# Substitutions in a minibinder against shikimate kinase

The target was shikimate kinase, and the binder was a helical miniprotein of 67 residues. The site spanned several target helices and loops, where hydrophobic patches lay among charged and polar side chains. All structures and changes in binding described here were predicted by computation, and none was measured.

Target sequence: MRLIVIHGPAASGKLTVAKELAALTGLPLFHNHLVVDALLSVFRFGSPAFVELREKIWMDVFAAAAAENRSLIFTFHPEASVAPDFPARVAALVGGAGGQVDFVALTCAPDIIETRIEAPARQASGKLSSLALYNELEAKGAFAYPPLPPAAVEIDSGTTEPDEAARLIRETLGLR

Starting binder sequence: GEAARQERARIQRLLIRLMKTHPKFAAILEAEGFDENDPSGDEESYQFLIDLFLFFLDVKQEEAAAQ

The predicted pose of the binder on its target:
């Protein structure tokens, strides 16, 4: 089985590319927003229980998928509450079950992030834009991005359309 | 120090104000008791709002992509 892990900075188009890849390959898509939404029904965002259960759900789904020889697509942002050793533990879990983890790294220029996030009318009224705040925080080093295992595919999602990105991922990884 | 706390409080106010424009994030912020007019500047609240902001940006990108 194959676990395809798409990661990248906020608003890099992780889920958009993942949806195109799922449509193209027929692989199931297990994206992190599903887990976040499930936990938010009971727990506070970022609470100790939220963080602990989020990882447990991730790992239990990967373990069960590997046991069934079931390939899947996963997306996440490696933000500060994600354990730094999580990617290595995922690779060990899946590899130990005879599967393979493939990391796909997305990049995206900040000015393109703004185009994706805010409608032109909101930008025109924008005393406070998501990009301006993102850039200020990034310049302050507020975003942790831990080292991840080498990516099998690296895509500039700002210059590559999601359907093209999905075709490149499928071809490079040898997916059907 | 006090200067760092004041800077975090400024950022907290901006994050709260921005994210309140989205119904999903307004609900989360209300449940947590965040008020843009009374930011604490404490490190825990600051880190919470930054992590939530990363999620907010992904949601906004997906909504724009779905149009």
């Amino acid at each position: 089985m194959r676990l395809i892990v798409i990661h990248g900075p906020a608003a890099s188009g992780k889920l958009t590319v993942a949806k195109e890849l799922a449509a193209l390959t027929g692989l199931p898509l297990f994206h992190n927003h599903l887990v976040v939404d499930a936990l938010l029904s009971v727990f506070r965002f970022g609470s100790p229980a939220f963080v602990e259960l989020r990882e447990k759900i991730w790992m239990d789904v990967f373990a069960a998928a590997a046991a069934e020889n079931r390939s899947l697509i996963f997306t996440f942002h490696p933000e500060a509450s994600v354990a730094p050793d999580f990617p290595a533990r995922v690779a060990a879990l899946v590899g130990g079950a005879g599967g393979q983890v493939d990391f796909v790294a997305l990049t995206c220029a900040p000015d393109i992030i703004e185009t994706r996030i805010e409608a032109p009318a909101r930008q025109a009224s924008g005393k406070l834009s998501s990009l301006a705040l993102y850039n200020e925080l990034e310049a302050k080093g507020a975003f942790a991005y831990p080292p991840l295992p080498p990516a099998a595919v690296e895509i500039d999602s700002g210059t590559t359309e999601p359907d093209e990105a999905a075709r490149l991922i499928r071809e490079t990884l040898g997916l059907r | 120090g006090e200067a760092a706390r004041q800077e975090r409080a400024r950022i907290q106010r901006l994050l709260i104000r921005l994210m309140k424009t989205h119904p999903k994030f307004a609900a989360i912020l209300e449940a947590e008791g965040f008020d843009e007019n009374d930011p604490s500047g404490d490190e825990e609240s600051y880190q919470f709002l930054i992590d939530l902001f990363l999620f907010f940006l992904d949601v906004k990108q997906e909504e724009a992509a779905a149009q």

Each variant was made from, and compared with, the reference: the best design up to that point, initially the starting binder. Substitutions were carried forward only where stated.

Variant 1. Modeling suggested that, upon changing arginine 10 to proline and aspartate 51 to tyrosine, the binder lost affinity. Binder Arg10, in helix 1, had formed a salt bridge with target Glu136, while Asp51, in helix 3, had sat near the like-charged target Glu79. The variant could not be placed reliably, leaving its contacts unknown. Proline may have disrupted helix 1, but the two effects were not separated.

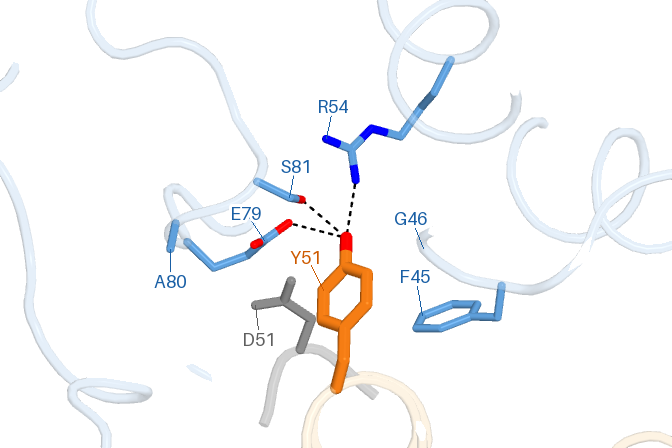
Aspartate 51 to tyrosine, with the old side chain gray, the new one orange, and target residues including Phe45 and Glu79 blue. The close-ups each come from a single predicted structure, whose polar contacts are dashed; the text goes by what most predictions agree on, which may be fewer bonds.

Variant 2. Given leucine 18 to aspartate and lysine 60 to arginine, predicted binding rose. Binder Asp18, in helix 1, gave up leucine's packing against target Leu128 but hydrogen-bonded to Ser129 and Ser130, whose hydroxyls suit a carboxylate. In helix 3, binder Arg60 left target Ile117 and the like-charged Arg122, lay against Pro120 and Ala121, and also bonded to Ser130. Either substitution could have supplied the gain, and both entered the reference.

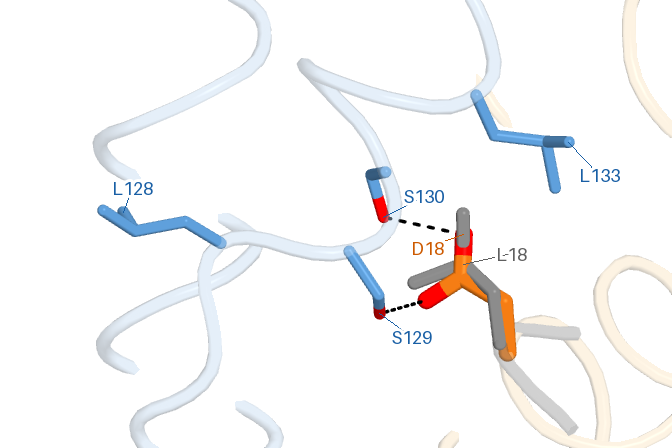
Leucine 18 to aspartate, beside target Leu128, Ser129 and Ser130.

Variant 3. Following phenylalanine 48 to isoleucine, the target was predicted to be bound better than by the reference. This helix 3 residue kept its contact with target Phe45 and added Gly46, while binder Glu32 gained a hydrogen bond to the Phe45 backbone. The smaller, branched side chain perhaps fitted this loop more closely. The variant became the reference.

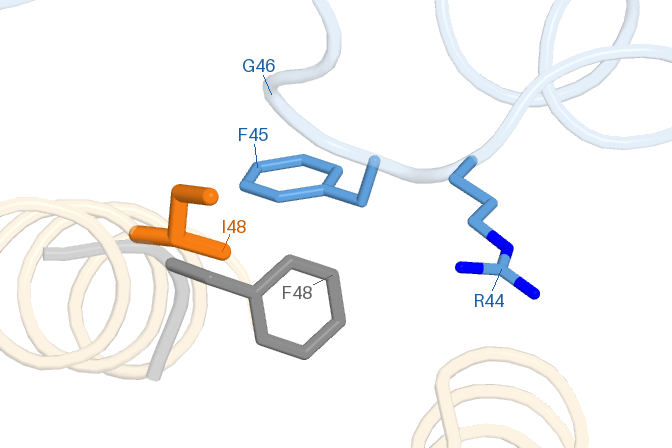
Phenylalanine 48 to isoleucine, beside target Arg44, Phe45 and Gly46.

Variant 4. The computed consequence of leucine 15 to tyrosine was greatly weakened binding. From helix 1, the tyrosine touched target Leu137 as well as leucine's partner Leu133, but binder Ile50 and Phe53 both lost contact with target Phe143. The bulky ring may have disturbed the way helices 1 and 3 shared this hydrophobic patch.

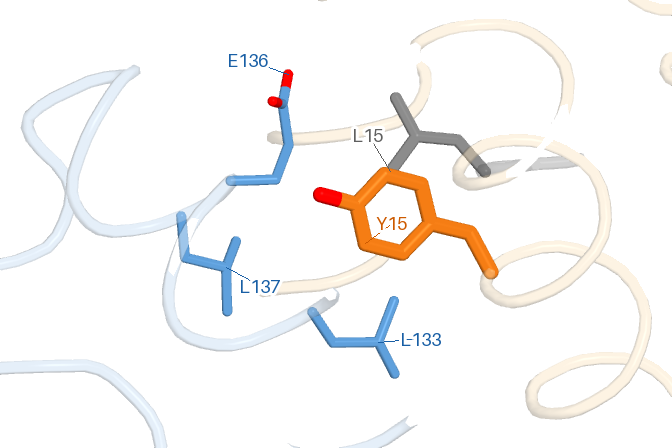
Binder leucine 15 to tyrosine, with target Leu133, Glu136 and Leu137.

Variant 5. With aspartate 18 changed to proline and alanine 31 to valine, affinity was expected to decrease. Binder Pro18 lost the hydrogen bonds to target Ser129 and Ser130, and binder Phe53 came away from target Tyr134, Leu137 and Phe143. Val31, in binder helix 2, gained a backbone hydrogen bond to target Arg44. Proline, which lacks the amide hydrogen a helix relies on, was the likelier cause.

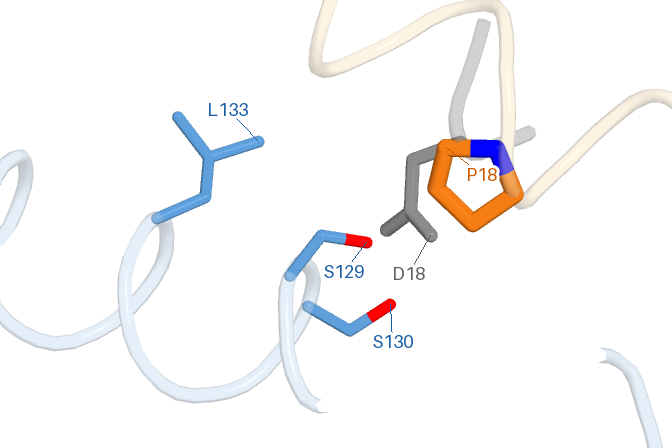
Aspartate 18 to proline, near target Ser129, Ser130 and Leu133.

Variant 6. Versus the reference, a variant changing arginine 10 to glutamate and aspartate 51 to proline bound worse in the model. Charge reversal at binder position 10 removed the salt bridge to target Glu136. Binder Pro51 still rested against target Phe45 and Glu79, without aspartate's like charge, but may have strained helix 3.

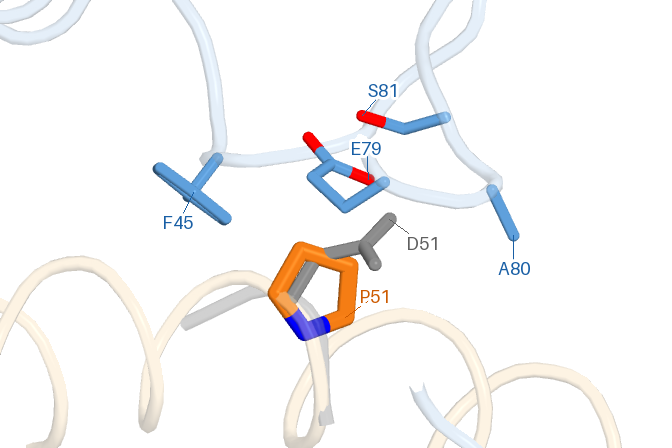
Aspartate 51 to proline, near target Phe45 and Glu79.

Variant 7. Modeling suggested that, upon changing glutamate 62 to histidine, the binder roughly retained its affinity. This helix 3 position stayed in contact with target Leu15 and Thr16, and exchanged its salt bridge to target Lys19 for a hydrogen bond and packing. A negative charge therefore seemed dispensable when other contacts replaced it.

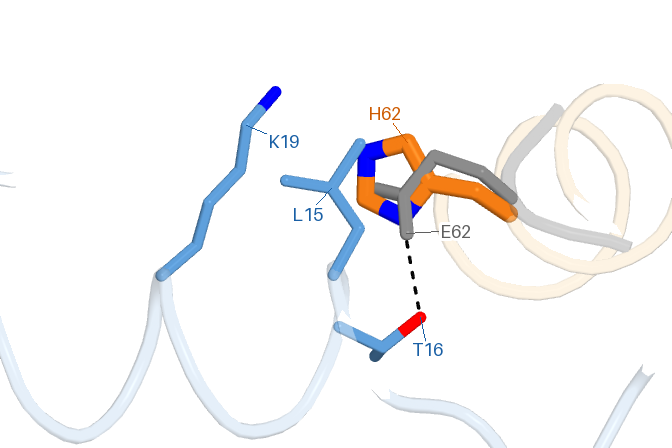
Glutamate 62 to histidine, with target Leu15, Thr16 and Lys19.

Variant 8. Given leucine 57 to isoleucine, predicted binding stayed about level. The helix 3 side chain still met target Ala10 and Ile117 but no longer reached Tyr134, and binder Glu62 lost its salt bridge to target Lys19. Either isomer apparently covered enough of this nonpolar surface.

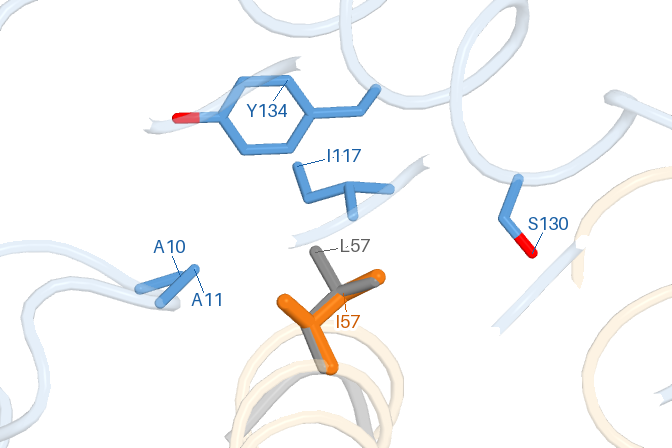
Leucine 57 to isoleucine, among target Ala10, Ile117 and Tyr134.

Variant 9. Following aspartate 51 to proline and arginine 60 to lysine, the target was predicted to be bound less well than by the reference. Binder Pro51 added target Ser81 to its contacts. Binder Lys60 kept the hydrogen bond to target Ser130 and traded packing against Pro120 and Ala121 for a bond to the Ile117 backbone. Proline within helix 3 was again a plausible, though unisolated, cause.

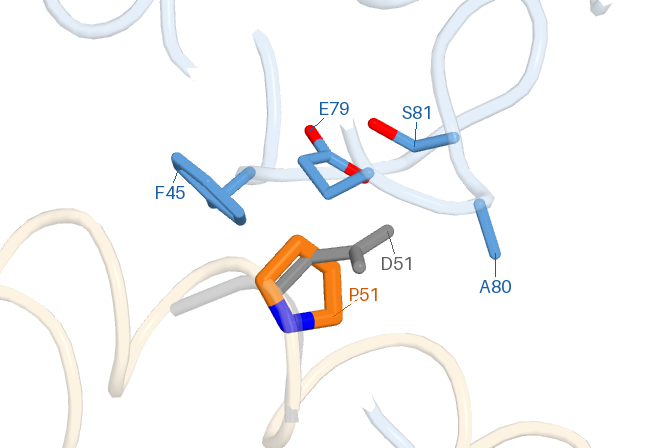
Aspartate 51 to proline, with target Phe45, Glu79 and Ser81.

Variant 10. The computed consequence of leucine 14 to methionine and phenylalanine 55 to leucine was essentially preserved binding. Binder Met14, in helix 1, lay against target Leu133 as leucine had. Binder Leu55, in helix 3, kept target His33 but lost Val36. Both replacements were hydrophobic and favorable in helices, which may explain the tolerance.

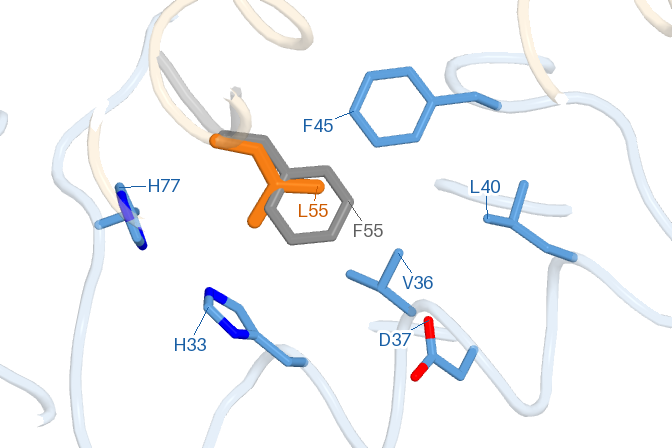
Phenylalanine 55 to leucine, near target His33 and Val36.

Variant 11. With aspartate 18 changed to arginine and glutamate 32 to glycine, affinity was expected to increase. The longer binder Arg18 formed a salt bridge with target Glu118 and lay along Leu133, keeping a hydrogen bond to Ser130 but not Ser129. Binder Gly32, in helix 2, lost glutamate's contacts with target Phe45 and only grazed Arg44. The contacts pointed to arginine, but neither substitution was tested alone. Both entered the reference.

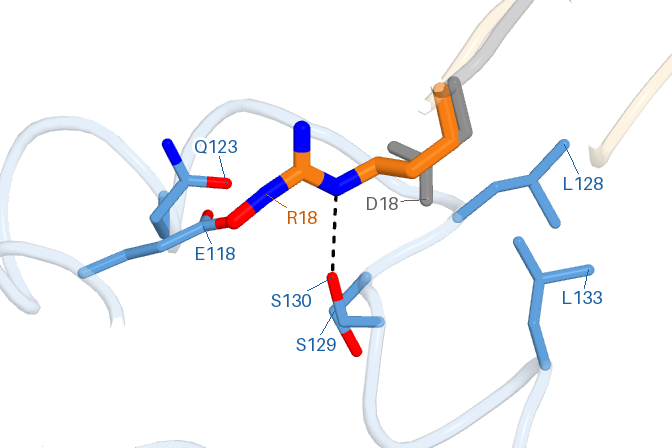
Aspartate 18 to arginine, with target Glu118, Ser130 and Leu133.

Variant 12. Versus the reference, a variant changing arginine 10 to histidine and leucine 52 to phenylalanine bound far worse in the model. Binder His10 lost the salt bridge to target Glu136 and found no lasting partner. Binder Phe52, in helix 3, touched target Phe45 as leucine had, so any cost of its bulk was not evident from the contacts.

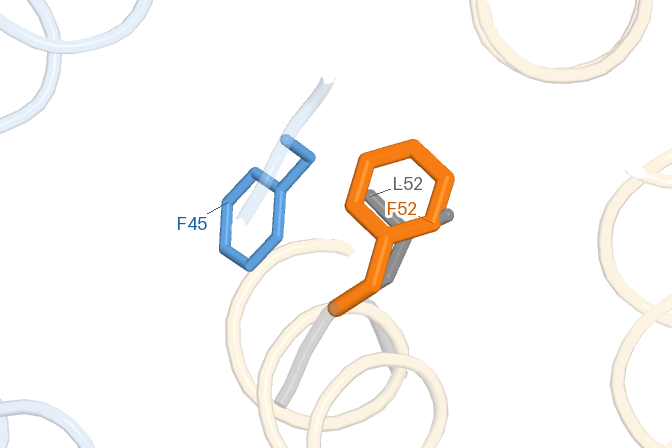
Leucine 52 to phenylalanine, beside target Phe45.

Variant 13. Modeling suggested that, upon changing arginine 18 to leucine and glutamine 47 to leucine, the binder kept about the same affinity. Binder Leu18 rested against target Ser130 and Leu133 without arginine's salt bridge or hydrogen bond. In helix 3, Leu47 retained little of glutamine's contact with target Ala80. The bridge to target Glu118 thus appeared inessential, although contacts gained elsewhere may have compensated.

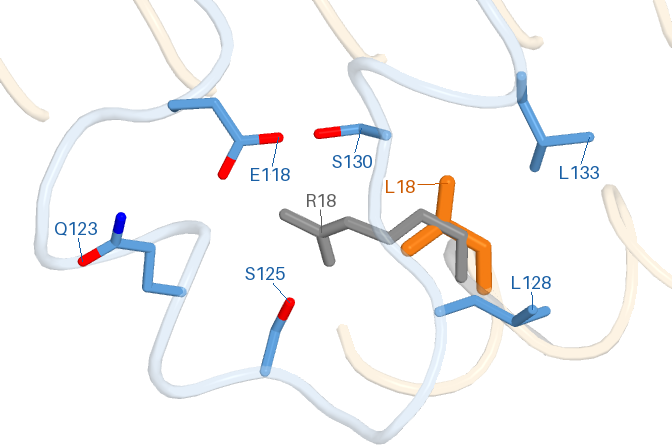
Arginine 18 to leucine, near target Glu118, Ser130 and Leu133.

Variant 14. Given phenylalanine 55 to isoleucine, predicted binding dropped. Binder Ile55 kept target His33 and exchanged Val36 for Phe45. Leucine had also lost Val36 without evident cost, so isoleucine's branching next to the backbone may have been the difficulty.

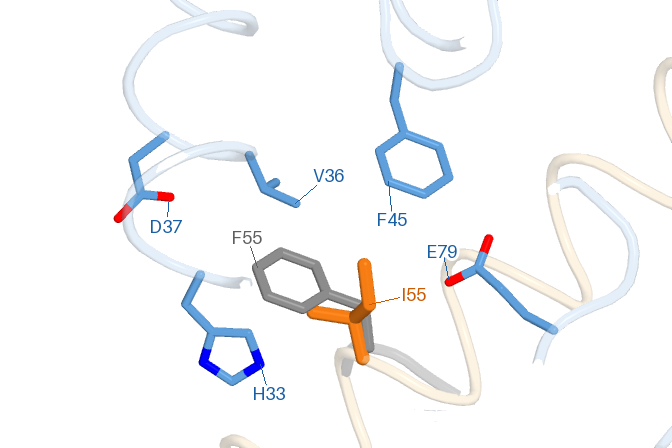
Phenylalanine 55 to isoleucine, among target His33, Val36 and Phe45.

Variant 15. Following arginine 10 to lysine and phenylalanine 55 to glutamine, the target was predicted to be bound far more weakly than by the reference. Despite its positive charge, binder Lys10 did not maintain the bridge to target Glu136. The polar binder Gln55 touched target Phe45 but left both His33 and Val36. Both losses may have contributed.

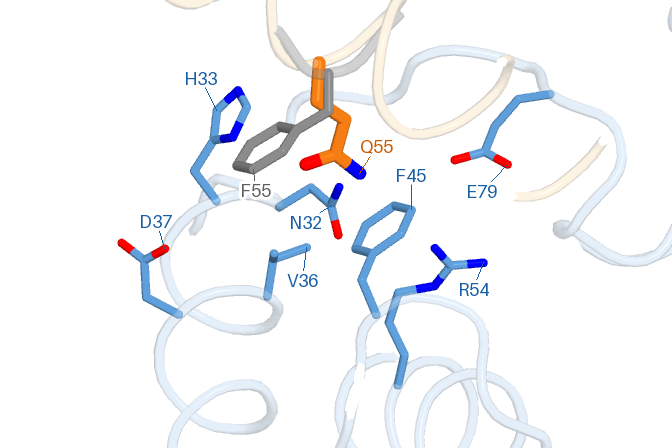
Phenylalanine 55 to glutamine, with target His33, Val36 and Phe45.

Variant 16. The computed consequence of isoleucine 50 to leucine was nearly unchanged binding. Both side chains reached from helix 3 to target Leu137, Ala142 and Phe143, suggesting that this hydrophobic patch accepted either shape.

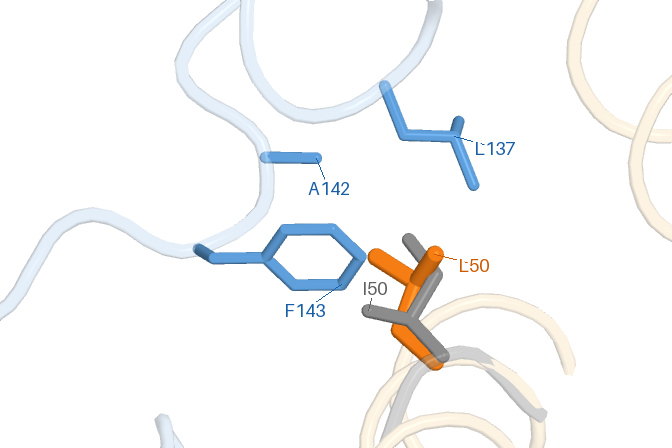
Isoleucine 50 to leucine, beside target Leu137, Ala142 and Phe143.

The best design overall was variant 11, which differed from the start by Arg18, Gly32, Ile48 and Arg60. It was predicted to bind far better than the starting binder, and its interface was modeled with confidence.

Final binder sequence: GEAARQERARIQRLLIRRMKTHPKFAAILEAGGFDENDPSGDEESYQILIDLFLFFLDVRQEEAAAQ

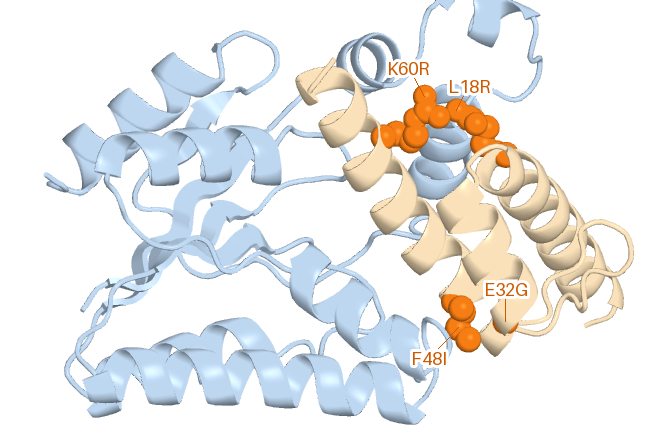
The final complex, with the target pale blue, the binder pale orange, and side chains that differ from the start as orange spheres.

The predictions favored an interface carried by a hydrophobic face on binder helix 3. Ile48 and Leu52 met target Phe45, Phe55 met target His33 and Val36, and Ile50, Phe53, Leu54 and Leu57 covered the surface around target Ala10, Tyr134, Leu137 and Phe143. Isoleucine was preferred to phenylalanine at binder position 48, phenylalanine or leucine suited 55, and leucine or isoleucine served at 50 and 57. Further along the helix, binder Asp58 paired with target Lys14, and position 62 accepted glutamate or histidine beside target Thr16 and Lys19.

On binder helix 1, the predictions favored leucine over tyrosine at 15 and keeping Arg10 opposite target Glu136, although that arginine was never replaced alone. Position 18 accommodated arginine or leucine, while Gly32 and Arg60 were supported only by paired substitutions. The modeled results argued against isoleucine at 55 and, less directly, against glutamine there, phenylalanine at 52, tyrosine at 51, and proline within the interface helices.